Mutational trials of a minibinder against a bacterial SCP2 domain-containing protein

Target sequence: MSEQQPLVKEEKYKLSVDSAKNELKKMTDYYEIEIDEIEDENLRKGIQQGYDRAIRAIRKGRLQVKIENGIKIIQTTKKGETIEYREIDGNAKAAMDGHPAEAYYRRAYALLGSLSGNGETAIKNMKGVDLSLAEVLGLLFLAV

Starting sequence of the binder: SKLSDKKWKRFLLIGQVFNPQVRQLMEDDDDDDEDDDEEKLFEKIVAQFYKQLYELFKNGNDSPEATNELFDQGFEKAKKQKKEAREEKRKKR

In silico complex, binder last:
Amino acid sequence: MSEQQPLVKEEKYKLSVDSAKNELKKMTDYYEIEIDEIEDENLRKGIQQGYDRAIRAIRKGRLQVKIENGIKIIQTTKKGETIEYREIDGNAKAAMDGHPAEAYYRRAYALLGSLSGNGETAIKNMKGVDLSLAEVLGLLFLAV
Amino acid sequence: SKLSDKKWKRFLLIGQVFNPQVRQLMEDDDDDDEDDDEEKLFEKIVAQFYKQLYELFKNGNDSPEATNELFDQGFEKAKKQKKEAREEKRKKR
């Protein structure tokens, strides 16, 4: 009896938890992000959830951290496209100032659009887990 | 800058954590019929939270207890407004 469905499922994760934690640590150490000092419960929990999502993304091969003449964060979308975010700088922060203070998500997308060189609209048009991962990165970059 | 670098960073981070949680709340997985009213509601909720948060920081009332309470109140308000918007939409049919 032969079925069209594969009998062996592809593994969901390509890296161990420890390897992914070490990868994420490259970014958090490079930018000196310290969440243990945060007393705001909702902020600390939200950032920790973001770390957990970033770790999961690294394990699946959707996020990489490279330190080579500066830091580069590489996101691989569900379709296999790569988005490279450069080291945060004043130009990226200035991109956020193009939006009023109350435009929280537009400011985050402006930051990511600048860091990736793809522009704010390209980030806004991302879907599902790709957008969710980009928003996690935005949170981490804002912590810098 | 009106805020110290440490307060300014904390201010931005709280807003960035709030935004995706409200977005997830506003996403309707069972309804493919999104309308502009829900997007405008999302924008209104986020803008109101940011304004209130800024006032806390500006006035020096930005203790962790105060910011956490504002966060919780903002999220509960978003839930209520989403529920009311769905009730209003259902009545109009």

Nothing was measured in the laboratory, and all structures and effects on binding described here are computed predictions.

Trial 1. The binder mutation Pro64Lys was predicted to be damaging. Pro64, in helix 3, had rested against Glu39 and Asp40 in a target loop, and the variant could not be placed on the target with confidence. Lysine might seem a natural partner for these acidic residues, so charge did not explain the result. The starting sequence remained the working design.

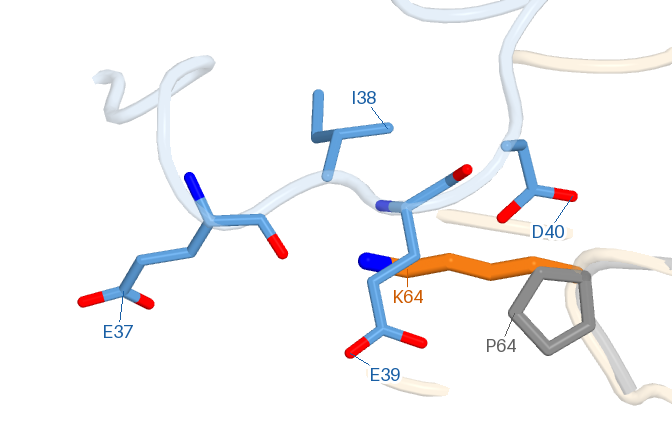
Pro64Lys overlaid on the earlier pose near target Glu39 and Asp40, with the old side chain in gray, the new one in orange and target residues in blue. Only one of the repeated predictions is pictured each time, with dashes for its possible hydrogen bonds; a bond that most other predictions lack is treated as absent in the text.

Trial 2. Arg10Tyr was expected to reduce affinity and was not kept. From helix 1, Arg10 had formed a salt bridge with target Asp40. Tyrosine has no positive charge to offer a carboxylate, which probably explained why no reliable binding mode emerged.

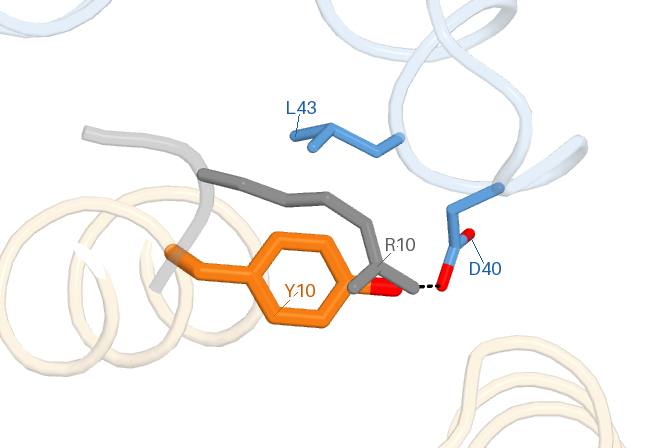
Arg10Tyr with target Asp40 and Leu43.

Trial 3. Together, Phe42Tyr/Phe71Met were predicted to be damaging and were discarded. Binder Phe42, in helix 2, had packed against target Tyr105, and Phe71, in helix 3, against target Asn42. One mutation added a polar hydroxyl and the other exchanged a flat ring for a flexible chain. The resulting complex was too uncertain to show which mattered.

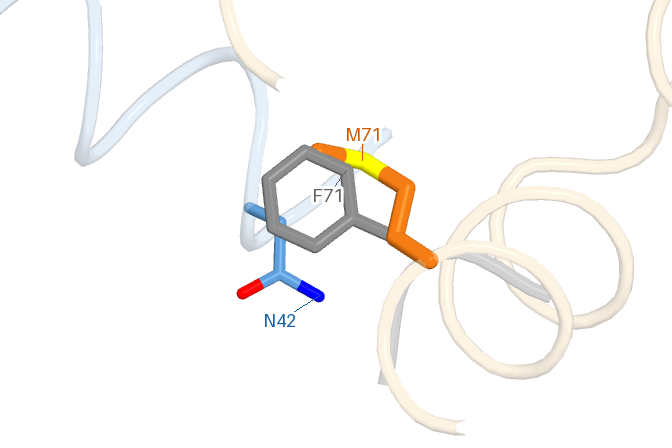
Phe71Met superimposed on the earlier pose, beside target Asn42.

Trial 4. Leu13Met/Gln16Arg, both in helix 1, were predicted to be tolerated, with no clear gain, so the working design stayed the same. Met13 kept the leucine's hydrophobic contacts with target Leu43, Leu142 and Ala143 and also reached Ile47. Gln16 had lain against target Leu139 and Leu142, whereas Arg16 lay against Tyr104, Ala108 and Leu139. Both new side chains are flexible, which may have let them adapt to this largely nonpolar surface.

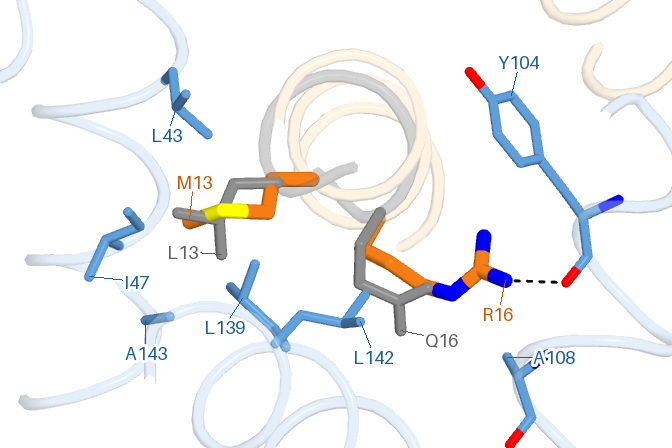
Leu13Met/Gln16Arg among target Leu43, Ile47, Tyr104, Ala108, Leu139, Leu142 and Ala143.

Trial 5. A reduction in affinity was expected for Tyr50Gln/Asp72Arg, which were not carried forward. Tyr50, in helix 2, had covered target Ala101, Glu102 and Tyr104, while Asp72, in helix 3, had hydrogen-bonded to target Asn42. The variant had no dependable pose. Either the loss of the broad ring or the swap of a short acid for a long base could have been responsible.

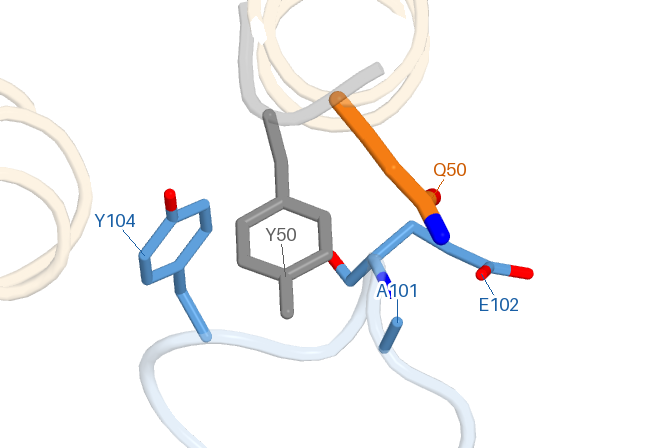
Tyr50Gln overlaid on the earlier pose, with target Ala101, Glu102 and Tyr104.

Trial 6. Gln16Trp/Asn68Arg were predicted to be damaging and were set aside. Gln16 had touched target Leu139 and Leu142. Asn68, in helix 3, had packed on target Asp40 and made hydrogen bonds with Asn42 that involved the backbones of both residues. The larger replacements may have crowded these close contacts, but the variant's placement was uncertain and their effects could not be separated.

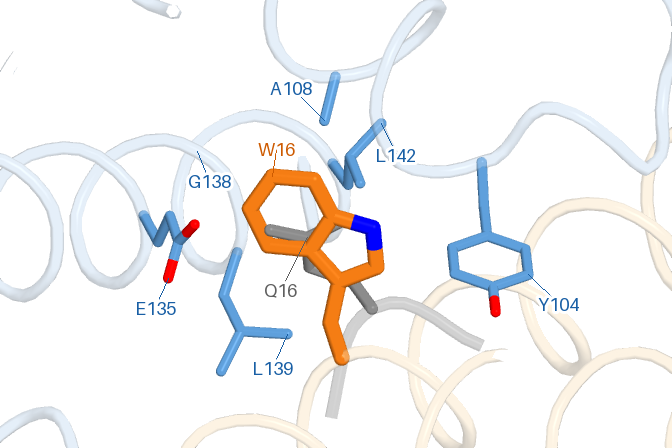
Gln16Trp with target Tyr104, Ala108, Glu135, Gly138, Leu139 and Leu142.

Trial 7. Gln16Ala was expected to enhance affinity greatly, and this variant became the working design. Where the glutamine had met target Leu139 and Leu142, the alanine met Tyr104, and binder Leu12 gained a contact with target Ala101. Alanine strongly favors a helix and puts no polar group against the target's leucines, so it may have let helix 1 seat more comfortably. Size alone was an unlikely explanation, since arginine had been accommodated here in trial 4.

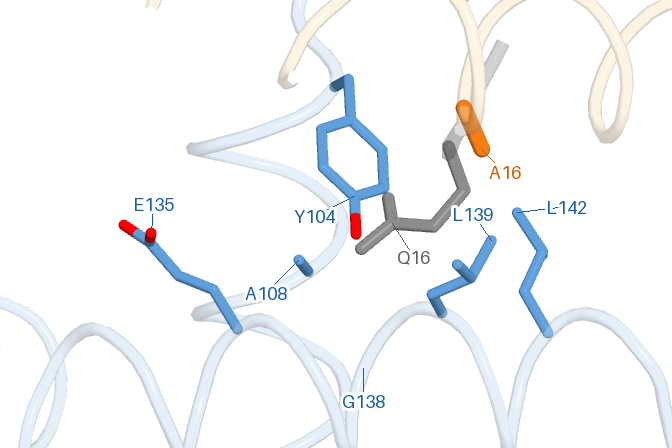
Gln16Ala with target Tyr104, Ala108, Glu135, Gly138, Leu139 and Leu142.

Trial 8. The helix 1 pair Lys9Arg/Leu13Tyr was predicted to be severely damaging and was dropped. Lys9 had hydrogen-bonded to the backbone of Val144, the target's last residue, and Leu13 had nestled among target Leu43, Leu142 and Ala143. No credible complex was obtained. A rigid ring with a hydroxyl plausibly suited that aliphatic patch less well than leucine or methionine, although the bulkier head of Arg9 may also have contributed.

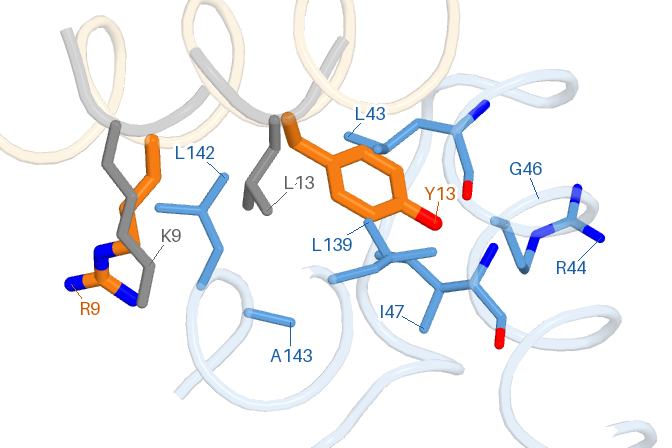
Lys9Arg/Leu13Tyr superimposed on the earlier pose, near target Leu43, Ile47, Leu139, Leu142 and Ala143.

Trial 9. Val17Leu/Phe42Leu were expected to reduce affinity sharply and were not retained. Val17, in helix 1, had packed against target Leu43 and Gly46, and binder Phe42 against target Tyr105. Glycine lets a neighboring helix approach closely, so a longer side chain at position 17 may have lacked room. Position 42 also lost its aromatic ring, however, and without a trustworthy pose neither change could be singled out.

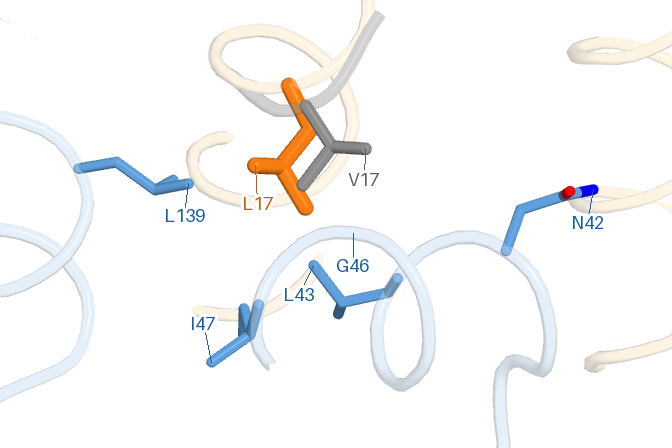
Val17Leu overlaid on the earlier pose, facing target Asn42, Leu43, Gly46, Ile47 and Leu139.

Trial 10. Pro20Leu/Glu43Lys were predicted to be advantageous, and both entered the working design. Pro20, in helix 1, had touched only target Tyr104, whereas Leu20 reached Tyr104, Tyr105 and Leu139. Binder Val17 exchanged target Leu43 for Leu139, and Asn68 lost its packing on target Asp40 and a hydrogen bond to the Glu41 backbone. Position 43, in helix 2, made no persistent contact before or after. Fuller hydrophobic packing and a more regular helix without proline were plausible reasons for the gain, but the charge reversal was not tested separately.

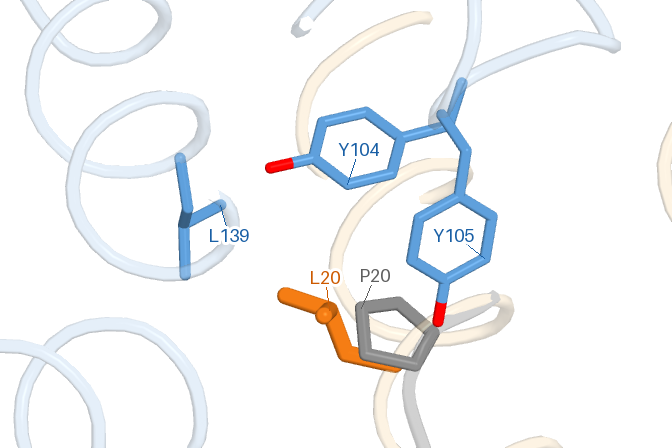
Pro20Leu with target Tyr104, Tyr105 and Leu139.

Trial 11. Ala66Asp left the expected affinity essentially unchanged and was not adopted. This helix 3 position had no lasting contact with the target as either residue, which probably explained its indifference to a new charge. Nearby, binder Asn68 regained its contacts with target Asp40 and the Glu41 backbone and also packed on Glu41, without evident benefit.

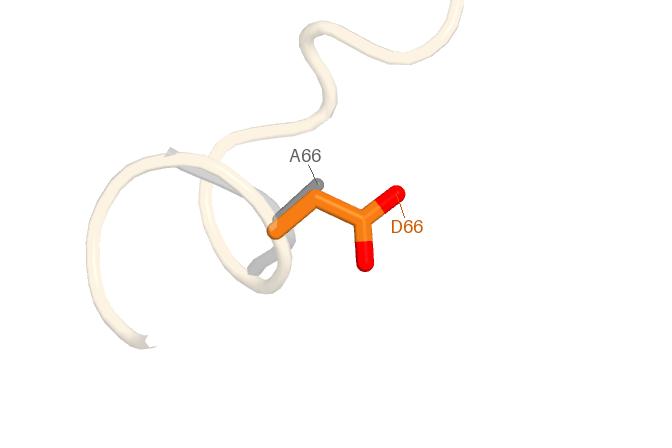
Ala66Asp, with no target residue close enough to be drawn.

Trial 12. Trp8Gln was predicted to be damaging, so the tryptophan stayed. Its ring, in helix 1, had packed on target Ala101, whereas glutamine made no stable contact and the binder shifted. Binder Leu12, Val17 and Leu20 lost target Ala101, Leu139 and Tyr104, respectively, while Leu12, Leu13 and Ala16 gained Leu142, Ile47 and Leu139. The large ring may have anchored this end of the helix in a way that a smaller, polar side chain could not.

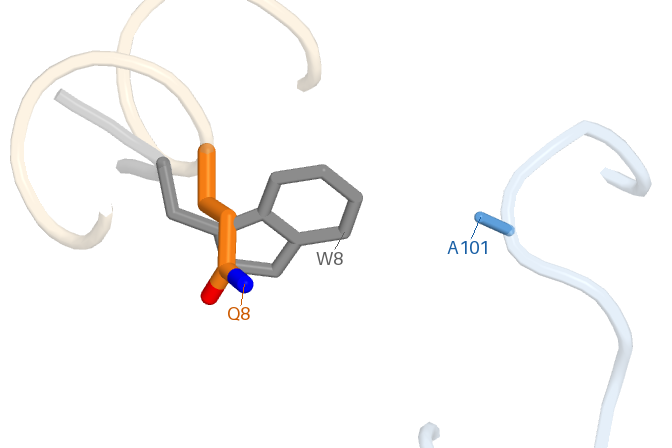
Trp8Gln beside target Ala101.

Trial 13. Phe42Leu/Phe71Gln were predicted to be tolerated, but were not carried forward. Binder Leu42 only grazed target Tyr105, while Gln71 replaced ring packing on target Asn42 with a hydrogen bond, a natural pairing of amides. The binder shifted, with Leu12, Leu13 and Ala16 gaining target Leu142, Ile47 and Leu139, respectively, as Leu12 left Ala101 and Leu20 left Tyr104 and Tyr105. Tolerance of Phe42Leu here pointed to Val17Leu as the likelier problem in trial 9, although the backgrounds differed.

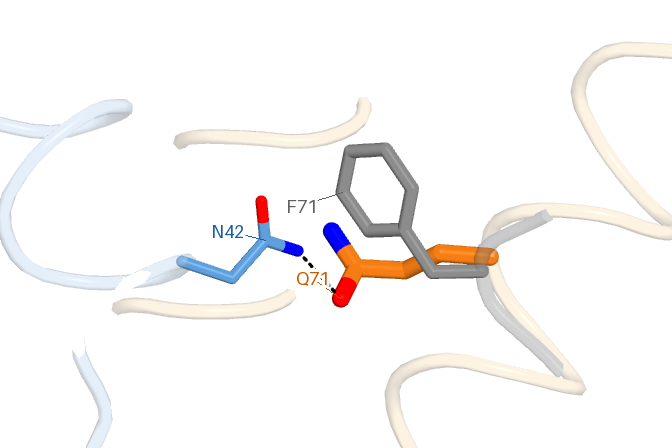
Phe71Gln beside target Asn42, with the earlier binder laid onto the new pose.

Trial 14. No appreciable change in affinity was expected from Asp72Asn, and the working design kept its aspartate. The asparagine preserved the hydrogen bond to target Asn42, and binder Asn68 gained packing on target Glu41. Position 72 therefore appeared to need no negative charge so long as a similar polar group could make the bond.

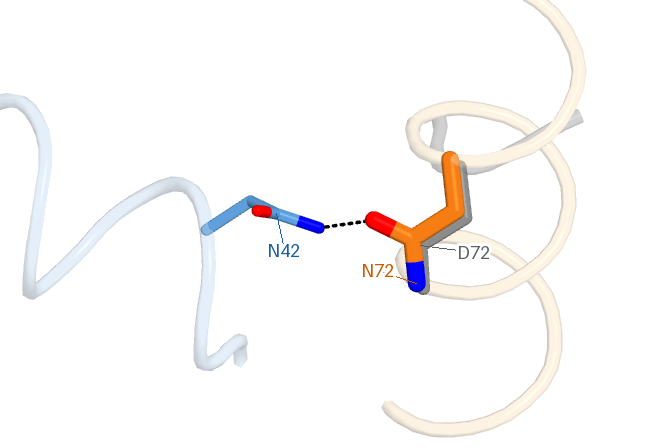
Asp72Asn beside target Asn42.

Trial 15. Pro64Ile was predicted to be tolerated, and the working design was left as it was. Like proline, isoleucine packed on target Glu39 and Asp40. The pose moved, with binder Leu12 trading target Ala101 for Met96 and Leu142, Ala16 gaining Leu139, and Leu20 losing Tyr104 and Tyr105. Taken with trial 1, this suggested that a compact nonpolar side chain suited position 64, whether or not it was proline.

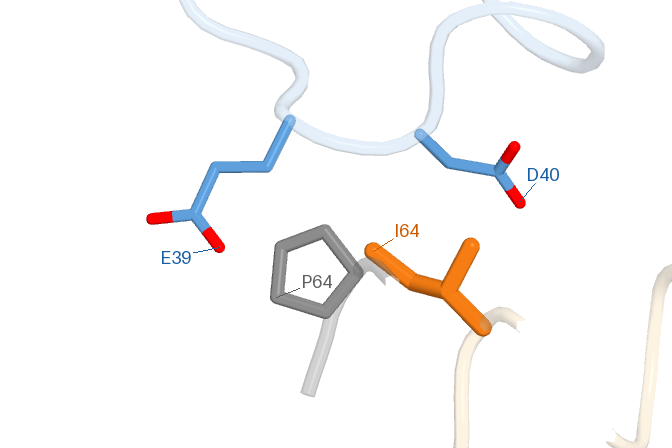
Pro64Ile against target Glu39 and Asp40.

Trial 16. For Ala16Gly, a large reduction in affinity was expected, and alanine was retained. Its methyl group had packed on target Tyr104, whereas glycine scarcely reached Tyr104 or Leu139. Binder Leu12 moved from target Ala101 to Leu142, Leu20 lost Tyr104 and Tyr105, and new hydrogen bonds from binder Asn19 to target Tyr105 and Glu135 did not compensate. Glycine probably both left a gap and destabilized helix 1 in the middle of its binding face.

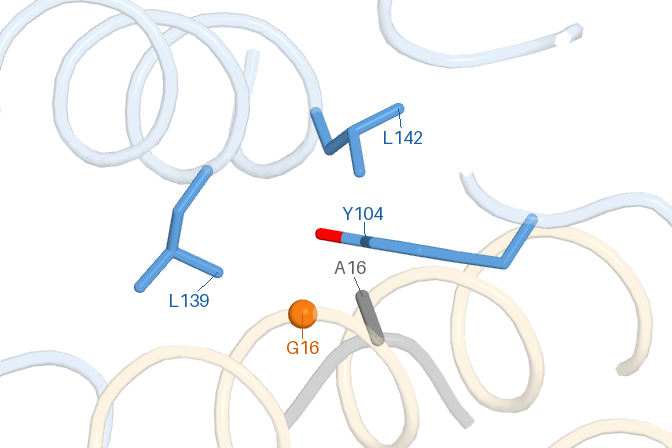
Ala16Gly with target Tyr104, Leu139 and Leu142.

Trial 17. Asp29Glu/Ala47Ser were predicted to be tolerated, with too little effect to be kept. Position 29, in a binder loop, stayed out of regular contact with the target. Ala47, in helix 2, had no consistent contact in the working design, and serine merely brushed target Tyr105. Such modest changes away from the main contacts probably had little to disturb.

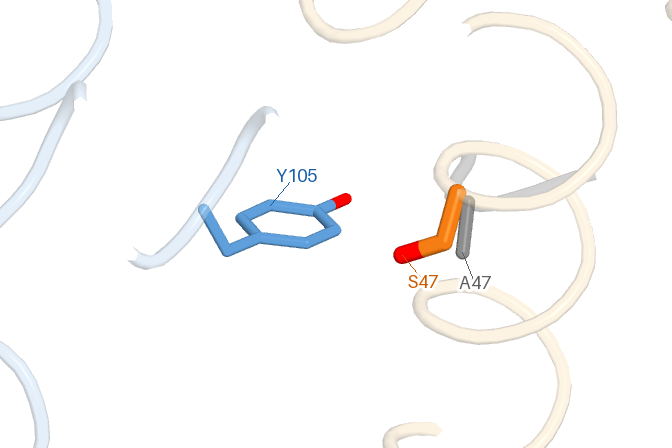
Ala47Ser near target Tyr105, with the earlier binder superimposed on the new pose.

Trial 18. Trp8Gln/Asn61Gln were expected to reduce affinity and were discarded. Gln8 gave up the tryptophan's packing on target Ala101 for glancing contacts with Asp97 and Arg107, while loop position 61 made no sustained contact in either form. As the binder shifted, Leu12 lost target Ala101 and Leu20 lost Tyr104 and Tyr105, while Leu12, Ala16 and Val17 gained Leu142, Leu139 and Leu43, respectively. Trial 12 made Trp8Gln the probable cause. Similar shifts were tolerated in trials 13 and 15, so the missing ring seemed more important than the movement.

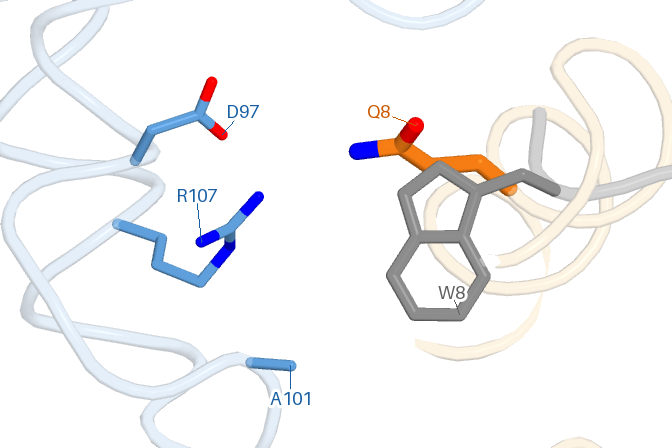
Trp8Gln with target Asp97, Ala101 and Arg107.

Trial 19. Leu20Met was predicted to be tolerated, and leucine remained in the working design. Methionine kept the packing on target Tyr104 and Leu139 but lost Tyr105. A hydrophobic side chain of similar size thus seemed sufficient, even without touching both tyrosines.

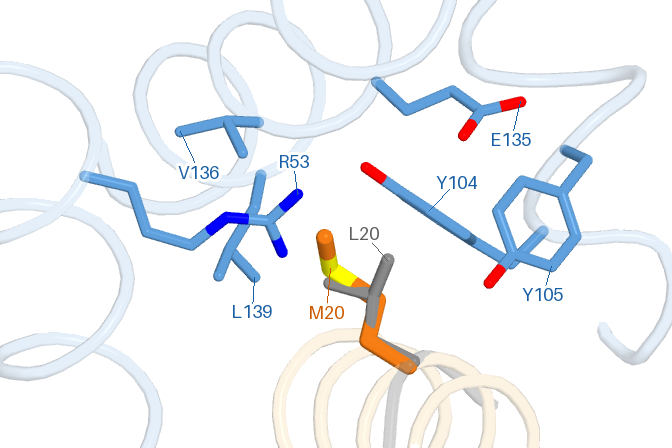
Leu20Met with target Arg53, Tyr104, Tyr105, Glu135, Val136 and Leu139.

The best design overall carried Gln16Ala/Pro20Leu/Glu43Lys, from trials 7 and 10. Its interface was modelled with confidence, and it was expected to have much higher affinity than the starting design.

Final sequence: SKLSDKKWKRFLLIGAVFNLQVRQLMEDDDDDDEDDDEEKLFKKIVAQFYKQLYELFKNGNDSPEATNELFDQGFEKAKKQKKEAREEKRKKR

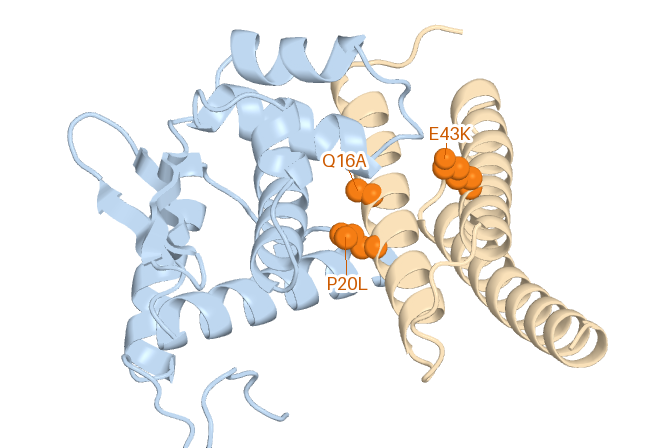
The final complex, with the target in pale blue, the binder in pale orange and the side chains that differ from the start as orange spheres.

Against this target, the predictions favored a binder whose helix 1 laid nonpolar side chains across target Leu43, Gly46, Tyr104, Tyr105, Leu139, Leu142 and Ala143. The clearest preference was for alanine at binder position 16, where glutamine and glycine both fared far worse. Leucine or methionine suited position 20 and, on the evidence of a paired mutation, position 13, while valine fitted position 17 opposite target Gly46. Tryptophan at position 8 was favored over target Ala101, which binder Leu12 and Tyr50 also contacted.

Around that core, the predictions favored Arg10 for its salt bridge with target Asp40, and proline or isoleucine at position 64 against the same loop. Binder Lys9 hydrogen-bonded to the target's C-terminal backbone, Thr67 to target Asp40, and Asn68 and Asp72 to target Asn42, with asparagine serving about as well at position 72. Positions 29, 47 and 66 accepted the changes tried, as did positions 42 and 71 when given leucine and glutamine together.

The substitutions to avoid, according to the predictions, were glutamine at binder position 8, tyrosine at 10, glycine at 16 and lysine at 64. Larger side chains at positions 9, 16, 17, 68 and 72, tyrosine at 13 or 42, glutamine at 50 and methionine at 71 also called for caution, although each was disfavored only as part of a pair.